# Side-chain swaps in a minibinder against an archaeal HPr domain

The starting design is a helical minibinder of 67 residues that sits against strands and loops of its target, an HPr domain-containing protein from Archaea.

Target sequence: MAISVRLCSGRTSFEVTTGIKIDLIKASGKLKAKVATRHILLLNYMGVDVSMYPSGRMLIKAQNEESSLKIAGYLLDELGLAEPPKT

Starting design: NAEEEFLMKIGKMSRRELRELHKKNLLGRKAIKEHWNHFTRDEKRSVRKFMKELERQIEILEEILGV

Co-folded model of the target and the binder:
Amino acid sequence: MAISVRLCSGRTSFEVTTGIKIDLIKASGKLKAKVATRHILLLNYMGVDVSMYPSGRMLIKAQNEESSLKIAGYLLDELGLAEPPKT
Amino acid sequence: NAEEEFLMKIGKMSRRELRELHKKNLLGRKAIKEHWNHFTRDEKRSVRKFMKELERQIEILEEILGV
Repeated sequence: MAISVRLCSGRTSFEVTTGIKIDLIKASGKLKAKVATRHILLLNYMGVDVSMYPSGRMLIKAQNEESSLKIAGYLLDELGLAEPPKT
Repeated sequence: NAEEEFLMKIGKMSRRELRELHKKNLLGRKAIKEHWNHFTRDEKRSVRKFMKELERQIEILEEILGV
């Protein structure tokens, strides 16, 4: 899995970079979104606030890095998206 | 074109659905403004174009709804 994560400075959010471009309008049809536009998708997933971007970046307000990576993985699975290949 | 598709879509909507769409568009505008610094420079170019479209849709909906 070629996913990286970092803590956003001054925030309780983790930024997960998936490297997989996401069609947010299609994603909003599969996920229950609070806000859905072509450029940002806001949702609460399993009690965790998530902001999703077309680049595949996600801001995840989870308790730690491990939980953020798991939530990102679950979201990609629900969207039917594969990990980008290593190289 | 995008505006024609929008007008046809809303032409089928009830007043309740129009109010819901208006609220969703306002929330979308707010979300983009609040998350502006998380867009890359390249993304901001297309996001600005989208914001123009969104403001137009809000204007149309507000005229229809009388707000």

From the binder's helix 2, A31, H35 and H38 cover the target's strand residues I40, L42, Y53 and L59. Binder F39, in the following loop, and V47 and F50, on helix 3, gather around target H39. Binder E43 and E53 form salt bridges with target R57 and R38, respectively. All structures and effects on binding described here are computed, not measured.

## A31V and H38F

Binder A31 rests on target L42, while binder H38 touches target Y53 and L59 and has a backbone hydrogen bond with R57. What happens when they become valine and phenylalanine?

Result: Predicted binding is weaker, and the starting design remains the working design. No reliable pose emerges, so contacts cannot show which of the larger, nonpolar side chains is responsible.

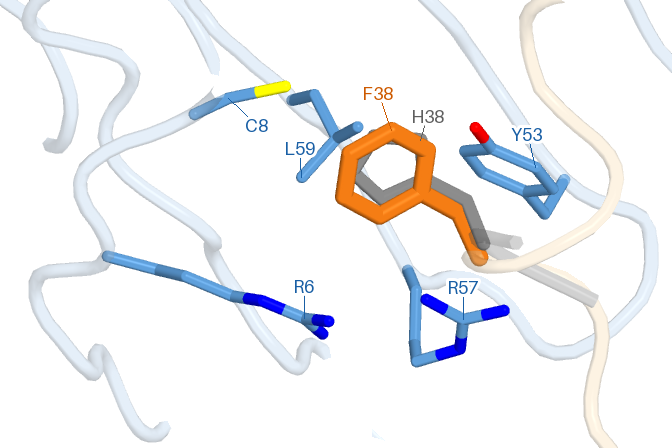
H38F near target Y53, R57 and L59, with the old side chain in gray, the new one in orange and target residues in blue. Dashes in these pictures mark polar contacts in a single prediction; the text counts only contacts that most of the models share.

## A31K and T40E

What if charges replace binder A31, which lies against target L42, and binder loop residue T40, which grazes target R57?

Result: The design scores far below the working design and is dropped. Its placement is uncertain. A long, charged lysine probably suits the nonpolar surface at target L42 poorly, though the glutamate may contribute.

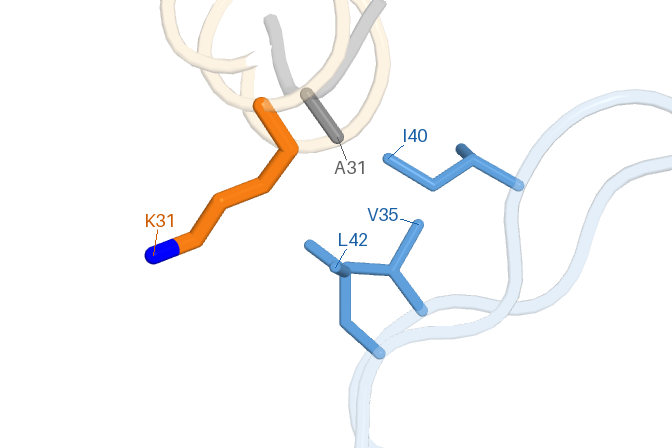
A31K beside target V35, I40 and L42.

## A31L and H35N

Binder A31 and H35 both touch target L42, and the histidine also meets target I40 and hydrogen-bonds to Y53. How do leucine at 31 and asparagine at 35 fare?

Result: Predicted affinity decreases sharply, and the pair is discarded. There is no dependable pose. Leucine may crowd a space that fits alanine, but this design alone cannot separate the swaps.

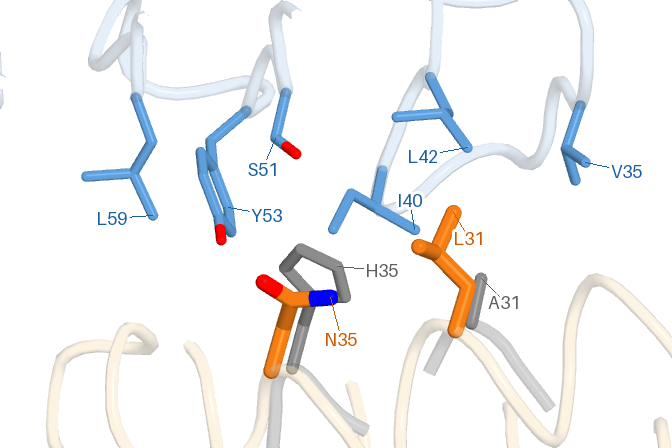
H35N and A31L with target V35, I40, L42 and Y53.

## H35K and F39W

Binder H35 contacts target I40, L42 and Y53, while binder F39 lies against target H39 and Y53. What do lysine and tryptophan do in their places?

Result: Predicted binding is much weaker, so the working design stands. The complex cannot be modelled with confidence. A charge beside nonpolar strand residues, an oversized ring in the binder's loop, or both could be the cause.

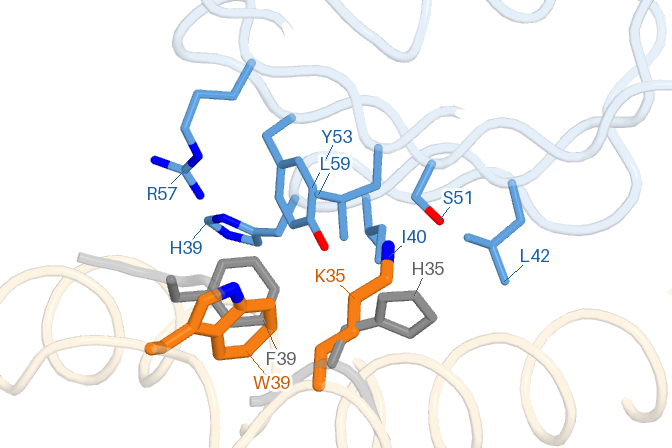
H35K and F39W overlaid on the earlier design's pose, with target H39, I40, L42 and Y53.

## H35N and S46P

Asparagine replaces binder H35, which contacts target I40, L42 and Y53, and proline replaces binder S46, a helix 3 residue that brushes target H39. How does this pair compare?

Result: It scores above the starting design and becomes the working design. Binder N35 keeps the contact with target I40 and the hydrogen bond to Y53, but leaves L42. Binder P46 still only brushes target H39, and binder L27 gains contact with target V35. A smaller polar side chain may let helix 2 settle closer, or proline may adjust helix 3. Since H35N is tolerated here, A31L looks the likelier cause of the earlier loss.

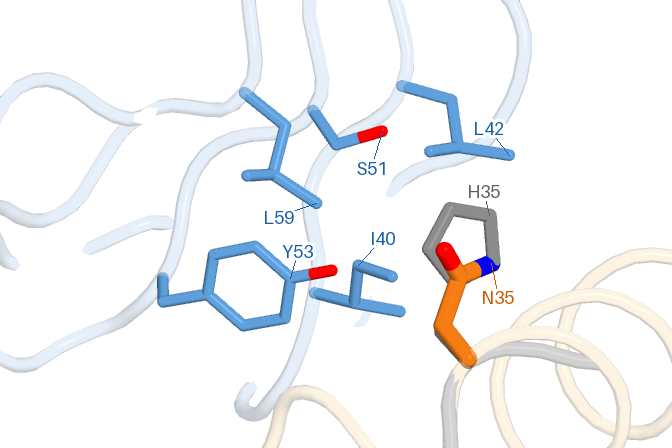
H35N among target I40, L42, S51 and Y53.

## N35L and F39N

Binder N35 touches target I40 and hydrogen-bonds to Y53, next to the ring of binder F39 on target H39 and Y53. What if the first turns nonpolar and the second polar?

Result: A large decrease in predicted affinity rules out the pair. No trustworthy pose is available, but leucine cannot make a side-chain hydrogen bond and asparagine lacks the ring's broad surface. Either loss could matter.

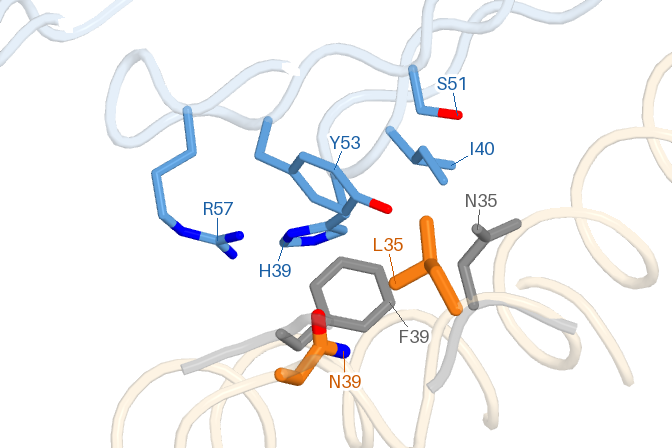
N35L and F39N placed on the earlier design's pose, with target H39, I40 and Y53.

## G28I and F50I

Binder G28, on helix 2, skims target V35 and T37, and binder F50 leans on target T37 and H39. How does isoleucine do at both sites?

Result: This design scores far below the working design, which stays as it is. With the pose unresolved, one can only infer that isoleucine is too bulky in place of glycine, or covers the target's loop less well than a flat ring.

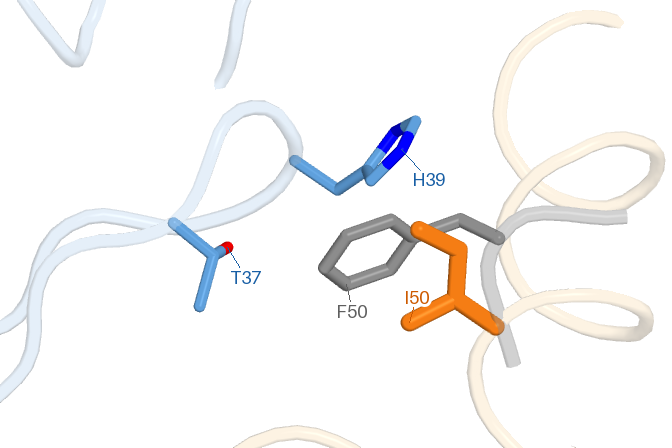
F50I next to target T37 and H39.

## N35S and P46S

What follows when serine replaces both binder N35, the partner of target I40 and Y53, and binder P46, which lightly touches target H39?

Result: Predicted binding is far weaker, the placement is unclear, and neither swap is kept. The starting design docks with serine at 46, so suspicion falls on N35S. Serine may be too short to reach both target I40 and Y53.

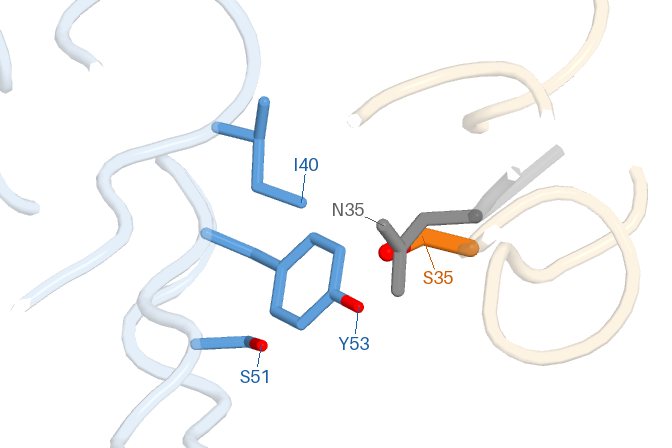
N35S with target I40, S51 and Y53.

## L27I and E43Q

Binder L27, on helix 2, contacts target V35. Binder E43 forms a salt bridge with target R57 and a hydrogen bond to the backbone of target S55. What comes of swapping in isoleucine and glutamine?

Result: Predicted affinity decreases greatly, and the working design is unchanged. No reliable pose is found. Neutral glutamine cannot form the salt bridge, a plausible cause, although isoleucine's different branching may also count.

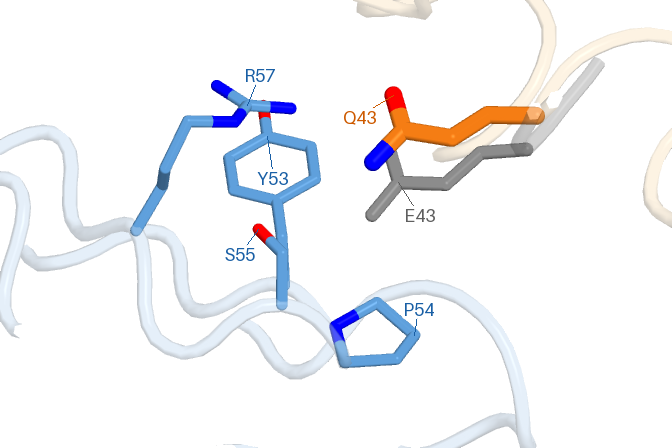
E43Q overlaid on the earlier design's pose, near target Y53, S55 and R57.

## N25H and N37E

Neither N25 nor N37, both on the binder's helix 2, makes a lasting contact with the target. What is the effect of histidine at 25 and glutamate at 37?

Result: Predicted affinity increases, and both swaps join the working design. Binder H25 has no steady partner, and binder E37 only just reaches target R6. Attraction between their opposite charges may help, but the contacts do not really explain the gain.

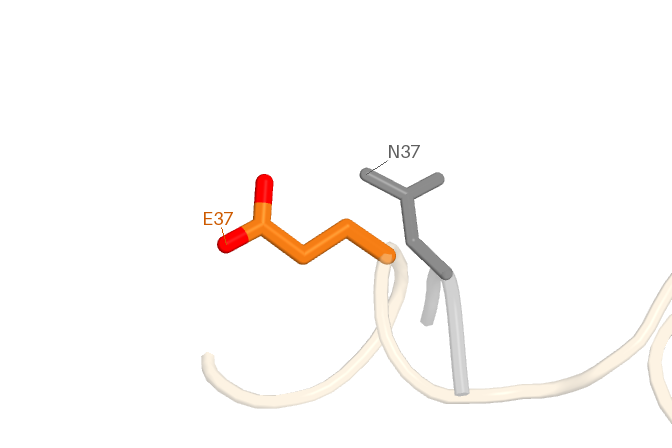
N37E on the binder, with no target residue near enough to draw.

## A31V

Binder A31 now nestles against target V35 and L42. How does valine fare there on its own?

Result: The design scores below the working design, so alanine stays. Valine touches the same residues, while binder E37 gains a backbone hydrogen bond with target R6 and binder T40 settles against target R57. The added contacts bring no net benefit, perhaps because the branched side chain fits this tight spot less well or is less suited to a helix.

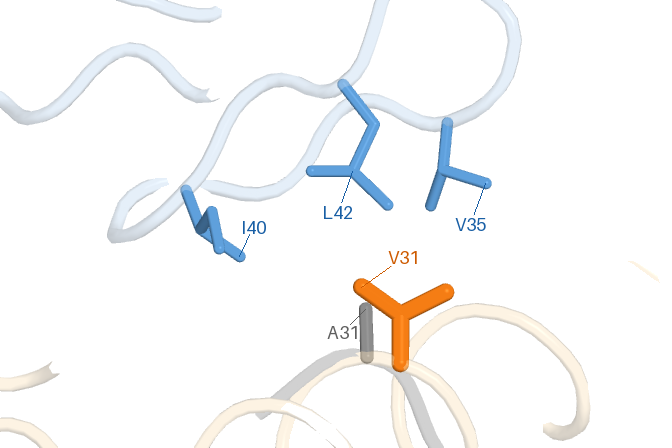
A31V facing target V35, I40 and L42.

## H38N

Binder H38, at the end of helix 2, touches target L59 and shares a backbone hydrogen bond with target R57. What does asparagine change?

Result: Predicted binding is stronger, and the swap is carried forward. Binder N38 keeps both contacts and adds a hydrogen bond to target R6. Its compact amide can accept a hydrogen bond from arginine, which probably accounts for the gain.

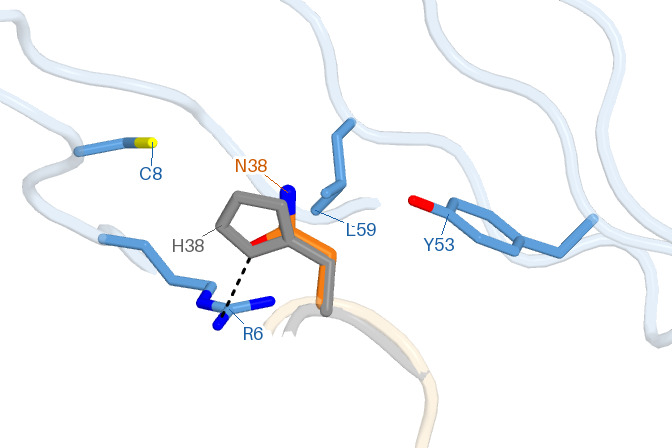
H38N with target R6, C8, Y53 and L59.

## F50M

The ring of binder F50 spans the target's loop residues T37, R38 and H39. What happens with methionine instead?

Result: Predicted affinity decreases steeply, and phenylalanine is retained. Methionine holds only target H39, against which binder P46 now also rests. A broad, rigid ring seems to cover this loop in a way that a slim, flexible chain cannot.

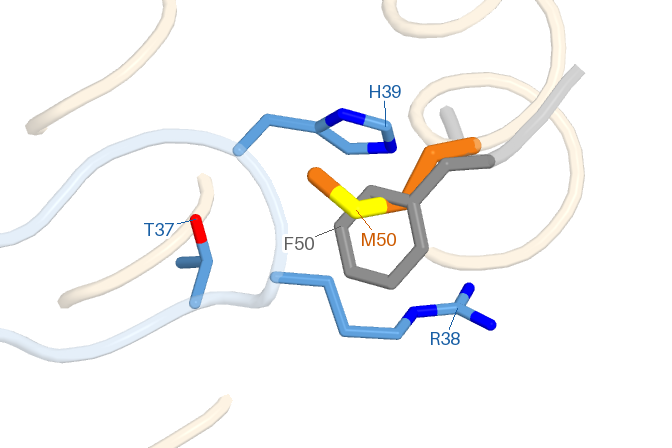
F50M alongside target T37, R38 and H39.

## E43S

Binder E43, on helix 3, pairs its charge with target R57. How does the design do with serine there?

Result: It scores far below the working design, which keeps its glutamate. No convincing pose is obtained. Serine is short and uncharged, so losing the salt bridge is the likely reason.

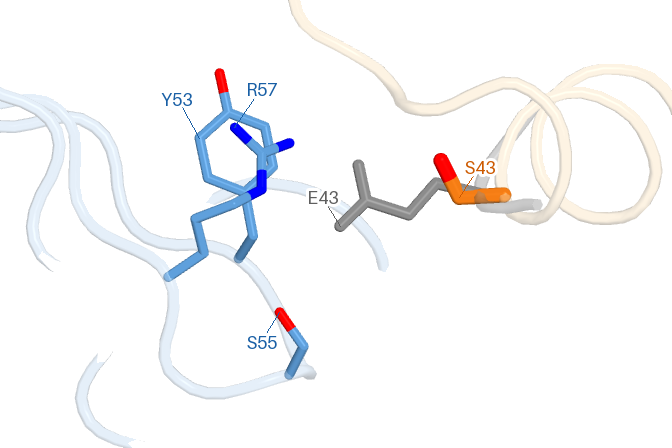
E43S placed on the earlier design's pose, with target Y53, S55 and R57.

## G28A and N38F

Binder G28 grazes target V35 and T37, while binder N38 hydrogen-bonds to target R6, has a backbone hydrogen bond with R57 and touches L59. What if they become alanine and phenylalanine?

Result: Predicted binding is much weaker, and both swaps are dropped. Binder F38 keeps the links to target R57 and L59 and reaches C8, but loses the bond to R6. Binder A28 grazes the same residues as glycine, yet binder L27 loses target V35. The missing hydrogen bond may be to blame, or the added methyl group may lift helix 2.

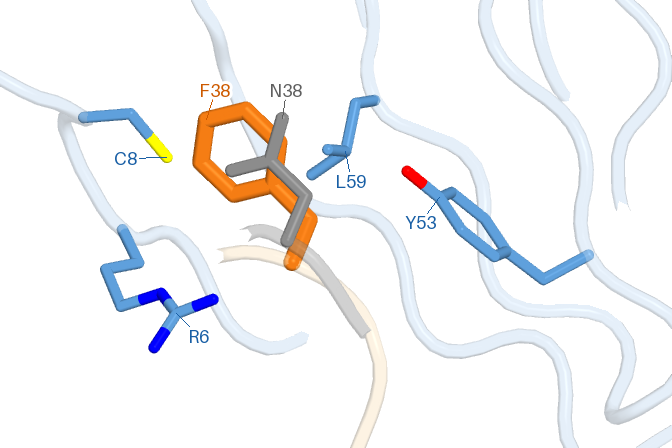
N38F near target R6, C8, Y53 and L59.

## E43A and E53A

On the binder's helix 3, E43 forms the salt bridge with target R57, and E53 now makes only glancing contact with target R38. What does alanine at both positions do?

Result: Predicted affinity decreases by a wide margin, and the working design stands. The pose is uncertain. Given the effect of E43S alone, removing the charge at 43 could be enough, and the share of E53A is unknown.

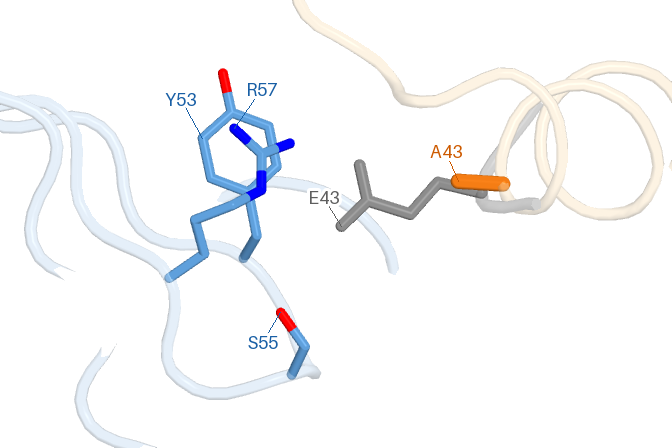
E43A overlaid on the earlier design's pose, beside target Y53, S55 and R57.

## The final design

The best design carries N25H, H35N, N37E, H38N and S46P. It scores far above the start, and its interface is predicted with confidence.

Final sequence: NAEEEFLMKIGKMSRRELRELHKKHLLGRKAIKENWENFTRDEKRPVRKFMKELERQIEILEEILGV

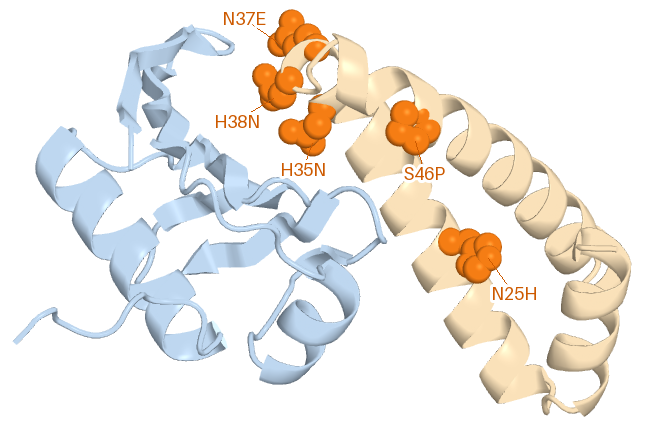
The whole final complex, with the target in pale blue, the binder in pale orange and side chains that differ from the start as orange spheres.

## What does this target want from a binder?

Along the binder's helix 2, the predictions favor a close fit to the target's strands. Binder L27 and A31 cover the nonpolar patch at target V35 and L42, and alanine scores above valine at 31. Every design that enlarges binder G28 or A31 scores lower, though most carry a second swap.

Compact polar side chains are favored further along that helix. Binder N38 hydrogen-bonds to target R6 while keeping contact with R57 and L59. Binder N35 rests on target I40, although its hydrogen bond to target Y53 is absent from the final model. Binder H25, N35, E37 and P46 arrive in pairs, so their separate value is unknown.

Around the target's T37–H39 loop, the predictions favor aromatic and nonpolar cover from binder F39, V47 and F50, with the clearest evidence for the ring at 50. They also favor glutamate at binder position 43, opposite target R57.

For strong predicted binding, avoid neutralizing binder position 43, removing the ring at 50 or adding bulk at 31. Phenylalanine at 38, replacements for F39, and lysine, leucine or serine at 35 also look unfavorable, though only on the evidence of paired swaps.